# Substitutions in a minibinder against a ferredoxin domain protein

A loop glutamate stands out in this site, offering a binder both a charged side chain and a backbone available for hydrogen bonding. It belongs to the target, a 4Fe-4S ferredoxin iron-sulfur binding domain protein from Desulfovibrionaceae. All structures and binding effects described here are computed rather than measured.

Target sequence: MEKPYFRPPGGGNEETFLKKCIHCGQCAQVCPYGSISLFPGGDPIQNGTPRIVPSDVPCYLCMRCPPVCPSGALDDVPIEKADMGFAILHKDECYTYQGTIICRTCFEKCPLRNSALILVKGQLPVITEACVGCGVCEYVCPKKAISTVPARQLLHSEK

Starting 67-residue minibinder: QSLSAAYYDEAVERFMIRIIRAIHEARHGGKVAKEELEELKREFERIQPPEELREILEQMLERLERL

Predicted starting complex, target first:
Amino acid sequence: MEKPYFRPPGGGNEETFLKKCIHCGQCAQVCPYGSISLFPGGDPIQNGTPRIVPSDVPCYLCMRCPPVCPSGALDDVPIEKADMGFAILHKDECYTYQGTIICRTCFEKCPLRNSALILVKGQLPVITEACVGCGVCEYVCPKKAISTVPARQLLHSEK
Amino acid sequence: QSLSAAYYDEAVERFMIRIIRAIHEARHGGKVAKEELEELKREFERIQPPEELREILEQMLERLERL
């Protein structure tokens, strides 16, 4: 099974994204961190569409890619509406919740710290609904206590 | 058992994941059934999160109601 991936910021609904994306690769070219890769050949619907695999290279939320998208497959939205997904912290795996080591690496590296990721009691990381799913916290967690749910998976709730 | 587990229990953890997922589903055009919202409200009354976390979770629930 392939690693979870998500669309770059502003990708919105997966069905609409696939209709609009023209496979041009402009989003990948503009990304200064190499976070965006293009699907390799084989599947004509997916070939050349952008992906971010946060365990490889997360999105750092520079927001350069939506404005360069020529088809509007990536909406030019504010950072708070990047809407790539959200992170889940599994507290039983977390150093700080285990009480073994005081760790706040996920908070320190979160681009939206004090909004998407806060410290309760000044020590305990809590991920809030303001998370946009960039994947930085997953990438930097020394215990792999954080996973990211891609937004594209949420819209399969059938109805 | 451990100090980390004592800050909030597994029921609070499950509720937190559920409400955050529900908010994101609503934001992406998914349906949050009225029944699911009522179930979340009932579960919120049953769980006992620590004071700071309770305030955060209550705000999330209020936000979901507006969506």

Each mutant is made from, and compared with, the baseline: the best design so far. Residues belong to the binder unless marked as the target's.

## Met16His + Glu52Asp

Met16His + Glu52Asp is predicted to make the binder bind better. In helix 2, Met16 only grazes target Val126, whereas histidine hydrogen-bonds to the backbone of target Ile127. In helix 4, position 52 trades a hydrogen bond to the backbone of target Lys121 for a salt bridge with that lysine. Either polar pairing could explain the gain, and both substitutions enter the baseline.

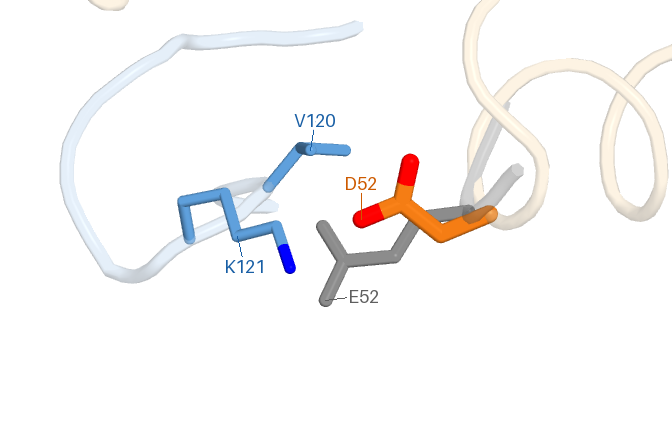
Glu52Asp beside target Val120 and Lys121, with the old side chain gray, the new one orange and target residues blue. The close-ups each come from a single predicted structure, whose polar contacts are dashed; a bond that most other predictions lack is treated as absent in the text.

## Ile23His + His28Arg

Versus the baseline, Ile23His + His28Arg binds better in the model. Both sit in helix 2, where position 23 still rests against target Glu129. His28 merely touches target Asp83 and Ala151; the longer, positive arginine forms a salt bridge with that aspartate and hydrogen-bonds to the backbone of target Gly12. Arginine seems the likelier contributor, but is not tested alone. Both carry forward.

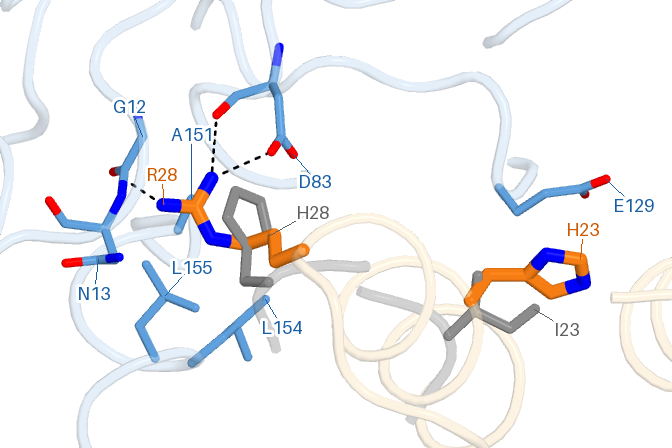
His28Arg and Ile23His with target Gly12, Asp83, Glu129, Ala151 and Leu154.

## Leu3Trp + Met60Tyr

The Leu3Trp + Met60Tyr mutant is expected to lose a great deal of affinity. In helix 1, Trp3 keeps target Lys121 and adds target Gln123 and Leu124, while Tyr60 in helix 4 retains methionine's partners. Elsewhere, Tyr7, Glu13 and His24 lose polar bonds, suggesting that added bulk disturbs the fit. The baseline stands.

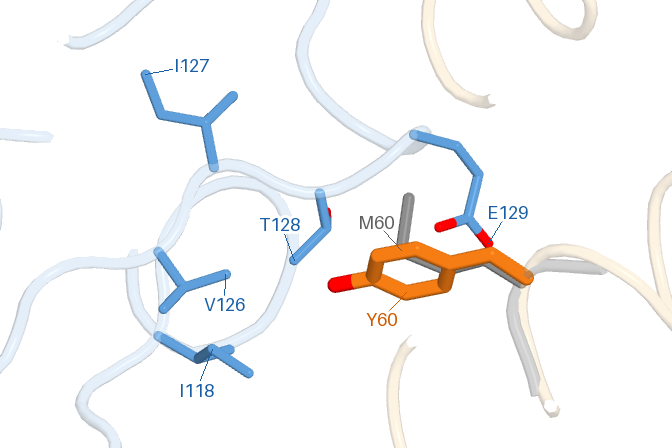
Met60Tyr with target Ile118 and Val126 through Glu129.

## Tyr8Met + Glu13Asp

In predicted binding, Tyr8Met + Glu13Asp outperforms the baseline. In the loop after helix 1, Tyr8 contacts target Lys91, while flexible methionine also reaches target Tyr97. Asp13 in helix 2 preserves the salt bridge to target Lys91 with a shorter side chain. Either may improve the fit around this lysine, and both are kept.

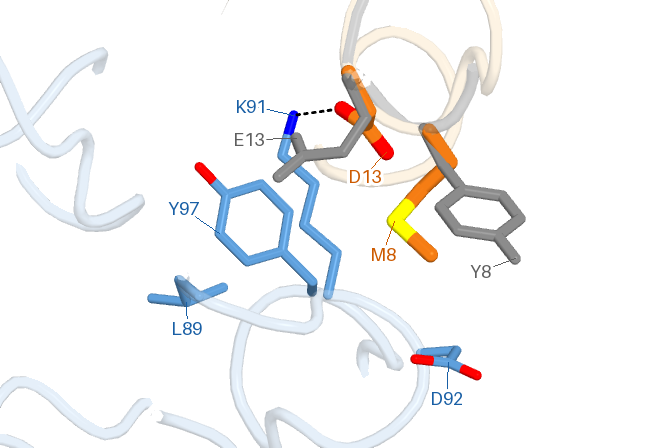
Tyr8Met and Glu13Asp with target Leu89, Lys91, Asp92 and Tyr97.

## Leu53Val + Arg63Val

The Leu53Val + Arg63Val mutant loses predicted affinity. Both helix 4 side chains shorten: position 53 lets go of target Val126, and position 63 forfeits its salt bridge to target Glu129. Asp52's salt bridge disappears too. Lost packing and lost charge pairing may both matter, and neither valine is kept.

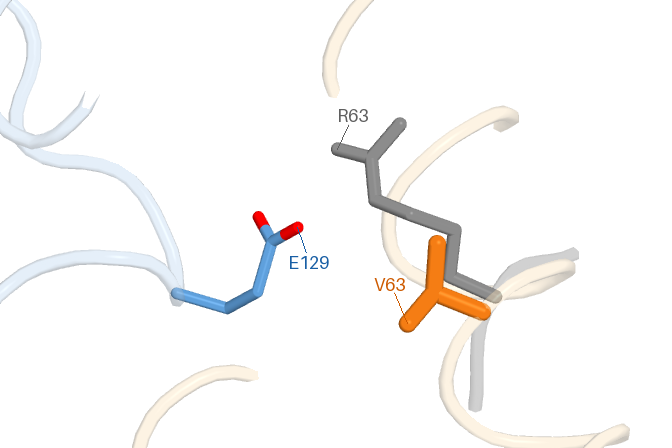
Arg63Val beside target Glu129.

## Tyr7Gln + Lys31Glu

Tyr7Gln + Lys31Glu is computed to weaken binding. In helix 1, Tyr7 lies against target Tyr97, Val120 and Leu124, and its backbone hydrogen-bonds to target Lys91. Glutamine holds no lasting contact. Loop position 31 has none before or after, so the missing aromatic ring is the likelier cause. The pair is dropped.

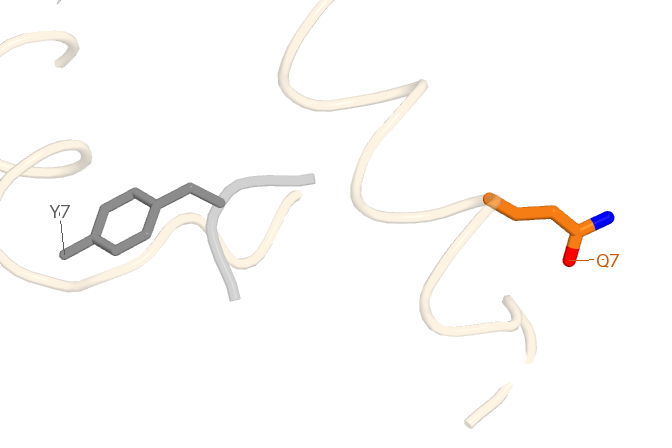
Tyr7Gln, with the old binder laid onto the new pose and no target residue near enough to draw.

## Asp13Tyr + Ile56Lys

Versus the baseline, Asp13Tyr + Ile56Lys is predicted to bind far worse. The mutant cannot be placed reliably on the target, so its contacts are unknown. It removes the acid paired with target Lys91 and puts a charge where Ile56, in helix 4, meets hydrophobic target Ile118. Either could be costly, and neither is retained.

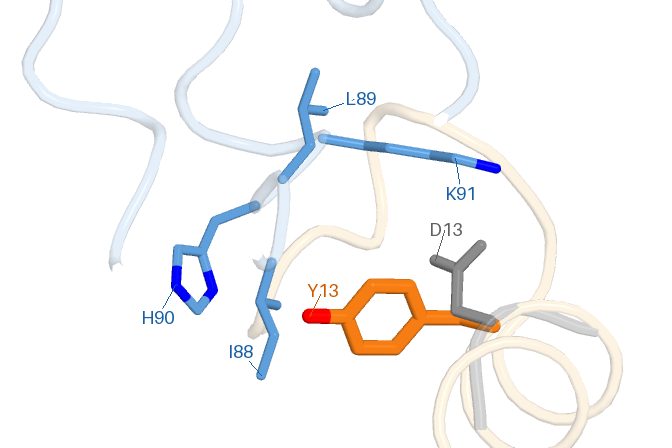
Asp13Tyr, laid onto the baseline's pose, with target Ile88 through Lys91.

## Ile19Leu + Ala33Ser

The Ile19Leu + Ala33Ser mutant is expected to keep the baseline's affinity. Neither position 19 in helix 2 nor position 33 in a loop steadily engages the target, before or after, which probably explains the tolerance. The baseline is unchanged.

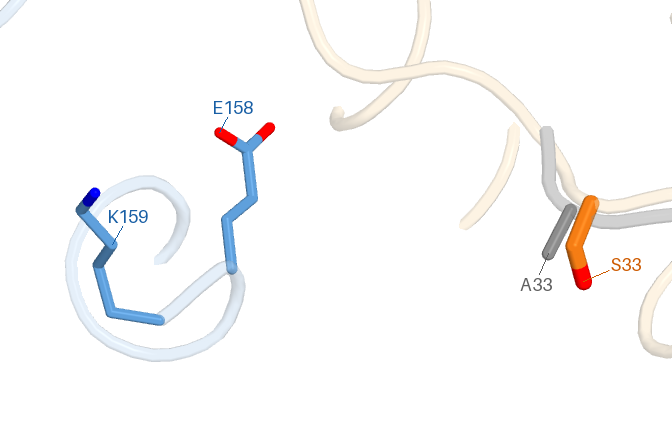
Ala33Ser with target Glu158 and Lys159.

## Ile20Val + Arg27Gly

In modelled binding, Ile20Val + Arg27Gly underperforms the baseline. In helix 2, Ile20 spans target Phe86, Ile127, Thr128 and Glu129, but the smaller valine reaches only the phenylalanine. Glycine removes Arg27's hydrogen bond to the backbone of target Glu129 and may also loosen the helix. Both are set aside.

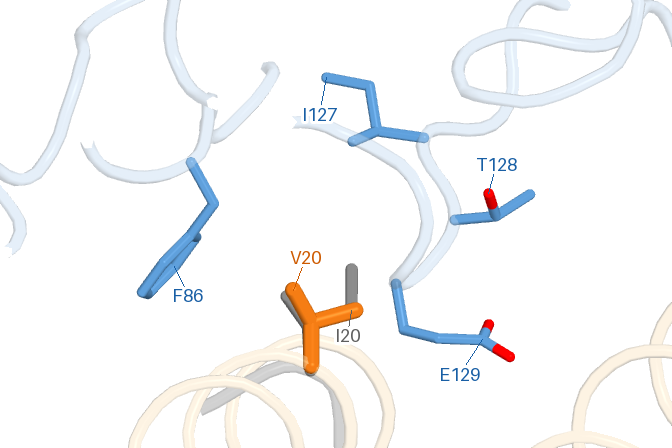
Ile20Val with target Phe86, Ile127, Thr128 and Glu129.

## Arg21Glu + Gly29Leu

The Arg21Glu + Gly29Leu mutant keeps about the same predicted affinity. In helix 2, position 21 still leans on target Phe86 despite the charge reversal and adds target Leu154; position 29 remains uninvolved. Arg27 takes over Arg28's salt bridge to target Asp83, perhaps offsetting Arg28's lost contacts. The baseline stays.

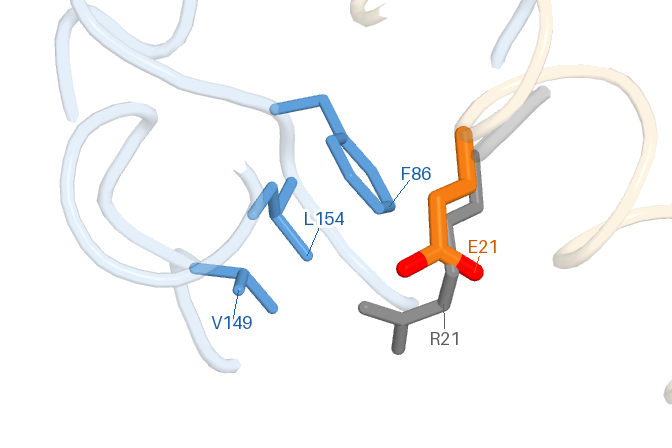
Arg21Glu with target Phe86, Val149 and Leu154.

## Leu3Phe + Glu36Lys

Leu3Phe + Glu36Lys makes little difference to computed binding. Phenylalanine keeps leucine's contact with target Lys121 and adds target Leu124, while position 36 in helix 3 stays outside the interface. The extra contact brings no evident benefit, and the pair is not adopted.

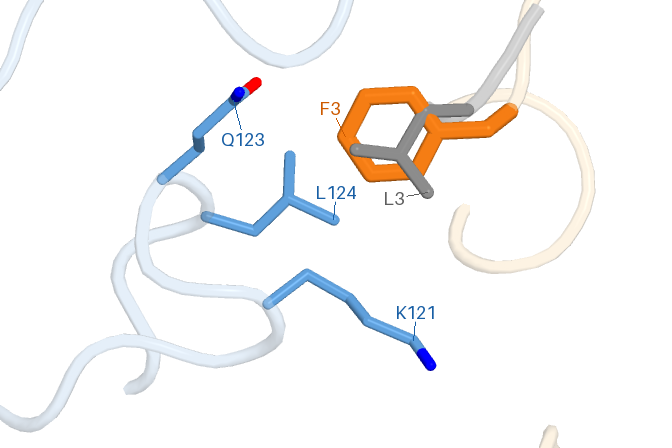
Leu3Phe with target Lys121, Gln123 and Leu124.

## Ile20Ser + Met60His

Versus the baseline, Ile20Ser + Met60His binds far worse in the model. Small, polar Ser20 retains only target Phe86, and His60 keeps target Glu129 but loses target Thr128. Together with the Val20 mutant, this suggests that the patch needs substantial hydrophobic cover, though neither mutant isolates position 20. Both substitutions are discarded.

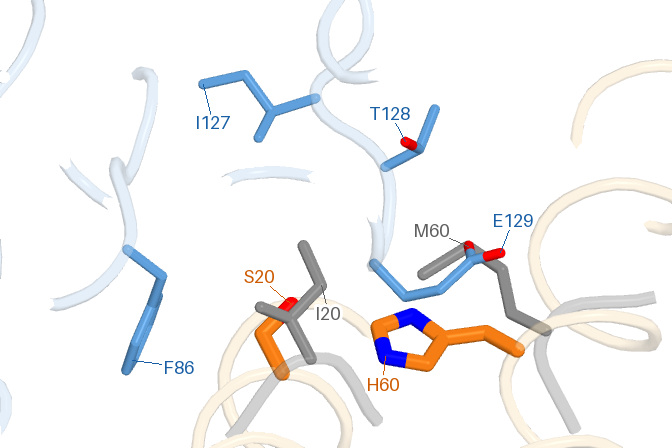
Ile20Ser and Met60His with target Phe86, Ile127, Thr128 and Glu129.

## Asp13Tyr + Gly29Ile

The Asp13Tyr + Gly29Ile mutant is expected to lose affinity. Tyrosine hydrogen-bonds to the backbone of target Leu89 but cannot form a salt bridge with target Lys91. Glu10 picks up that bridge, apparently without compensating fully, as Ser4, Tyr7 and Arg28 lose hydrogen bonds. Ile29 only brushes the target. The loss is milder than with Asp13Tyr + Ile56Lys, suggesting that Lys56 does harm of its own. The baseline holds.

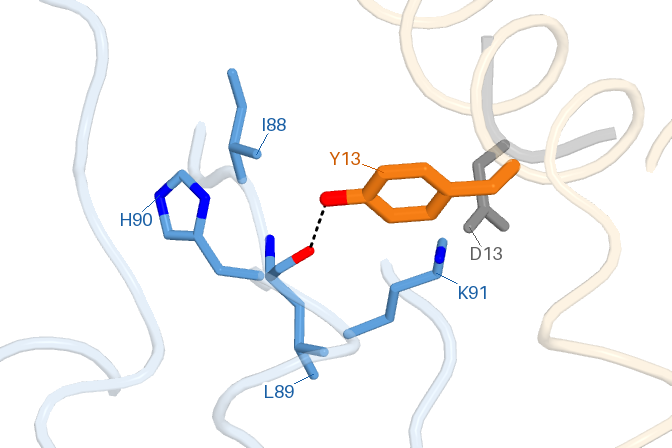
Asp13Tyr with target Ile88, Leu89, His90 and Lys91.

## Ser4Thr + Glu36Met

Predicted binding for Ser4Thr + Glu36Met parallels the baseline. In helix 1, threonine behaves like its fellow hydroxyl residue serine, touching target Tyr97 and hydrogen-bonding to its backbone. Position 36 again has no steady partner. Neither substitution carries forward.

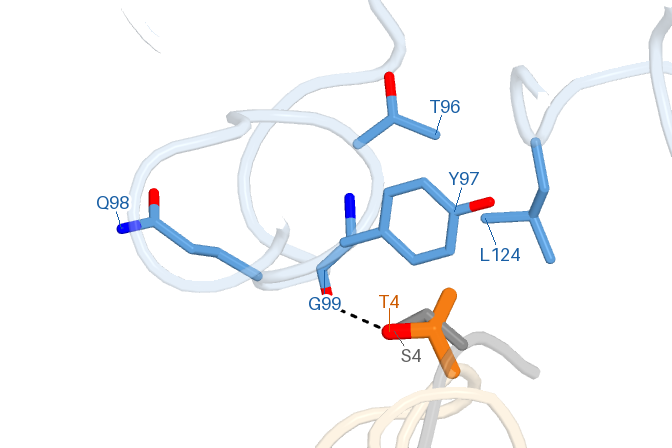
Ser4Thr with target Thr96 through Gly99 and Leu124.

## Glu25Gly + Glu36Leu

The Glu25Gly + Glu36Leu mutant roughly keeps its computed affinity. Glycine in helix 2 gives up Glu25's contact with target Leu154, which therefore seems dispensable, and Leu36 stays outside the interface. The baseline remains.

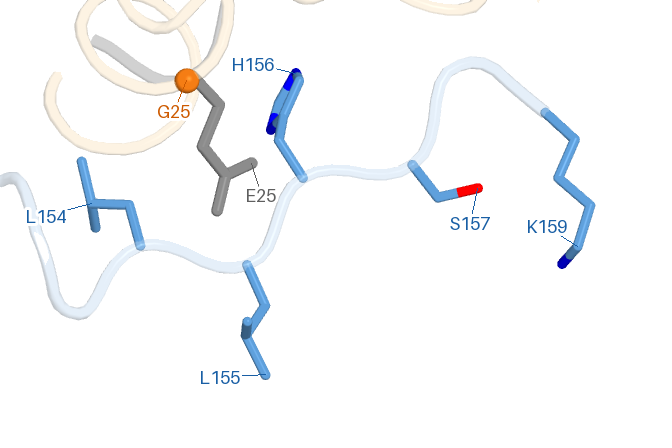
Glu25Gly with target Leu154 through Ser157 and Lys159.

## His23Ile + His24Lys

His23Ile + His24Lys leaves predicted binding about the same. In helix 2, the restored isoleucine still touches target Glu129. Lysine reproduces His24's contact with target Phe86 and its hydrogen bonds to the backbone of target Glu129 and Cys131, so either donor seems to serve. The baseline is retained.

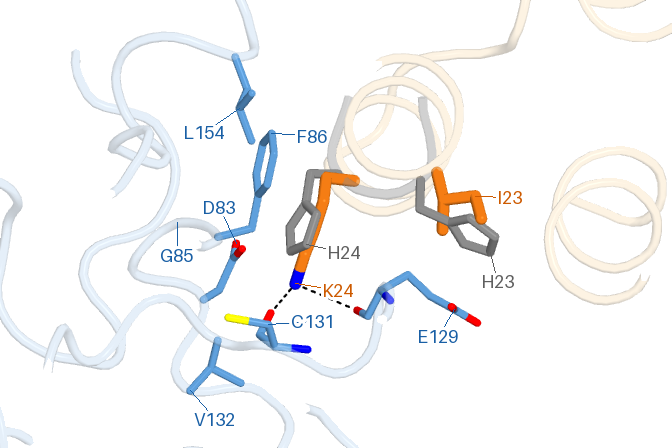
His24Lys and His23Ile with target Phe86, Glu129 and Cys131.

## The resulting design

The best design overall carries Tyr8Met + Glu13Asp + Met16His + Ile23His + His28Arg + Glu52Asp. It is predicted to bind far better than the start, with a confidently modelled interface.

Final sequence: QSLSAAYMDEAVDRFHIRIIRAHHEARRGGKVAKEELEELKREFERIQPPEDLREILEQMLERLERL

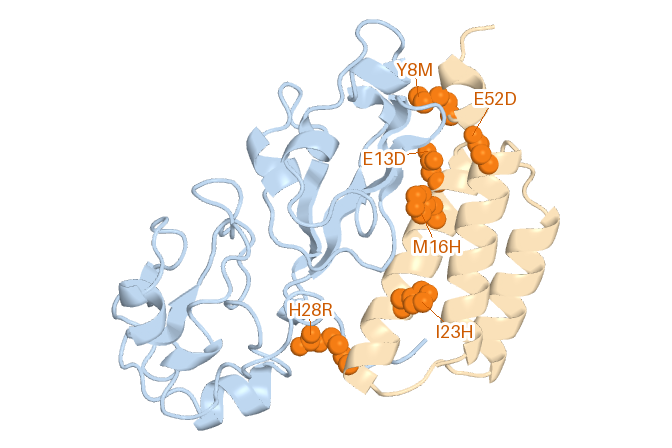
The final complex, with the target pale blue, the binder pale orange and side chains that differ from the start as orange spheres.

## What this target wants

Because the substitutions come in pairs, preferences at single positions are inferences. The predictions favor an aromatic ring at position 7 against target Tyr97, Val120 and Leu124, with flexible methionine beside it at 8. They also favor isoleucine at 20 between target Phe86 and Thr128, and sizeable aliphatic side chains at 53, 56 and 60.

Around this packing, they favor complementary charges: aspartates at 13 and 52 for target Lys91 and Lys121, and arginines at 28 and 63 for target Asp83 and Glu129. Side chains at 4, 16, 24 and 27 supply hydrogen bonds to the target backbone, although the one from 27 can be lost at little predicted cost.

Positions 19, 21, 23, 25, 33 and 36 appear tolerant. The predictions disfavor shrinking the hydrophobic contacts at 7, 20 and 53, placing a charge at 56, replacing the acid at 13 with tyrosine, and introducing bulky rings at 3 and 60 together.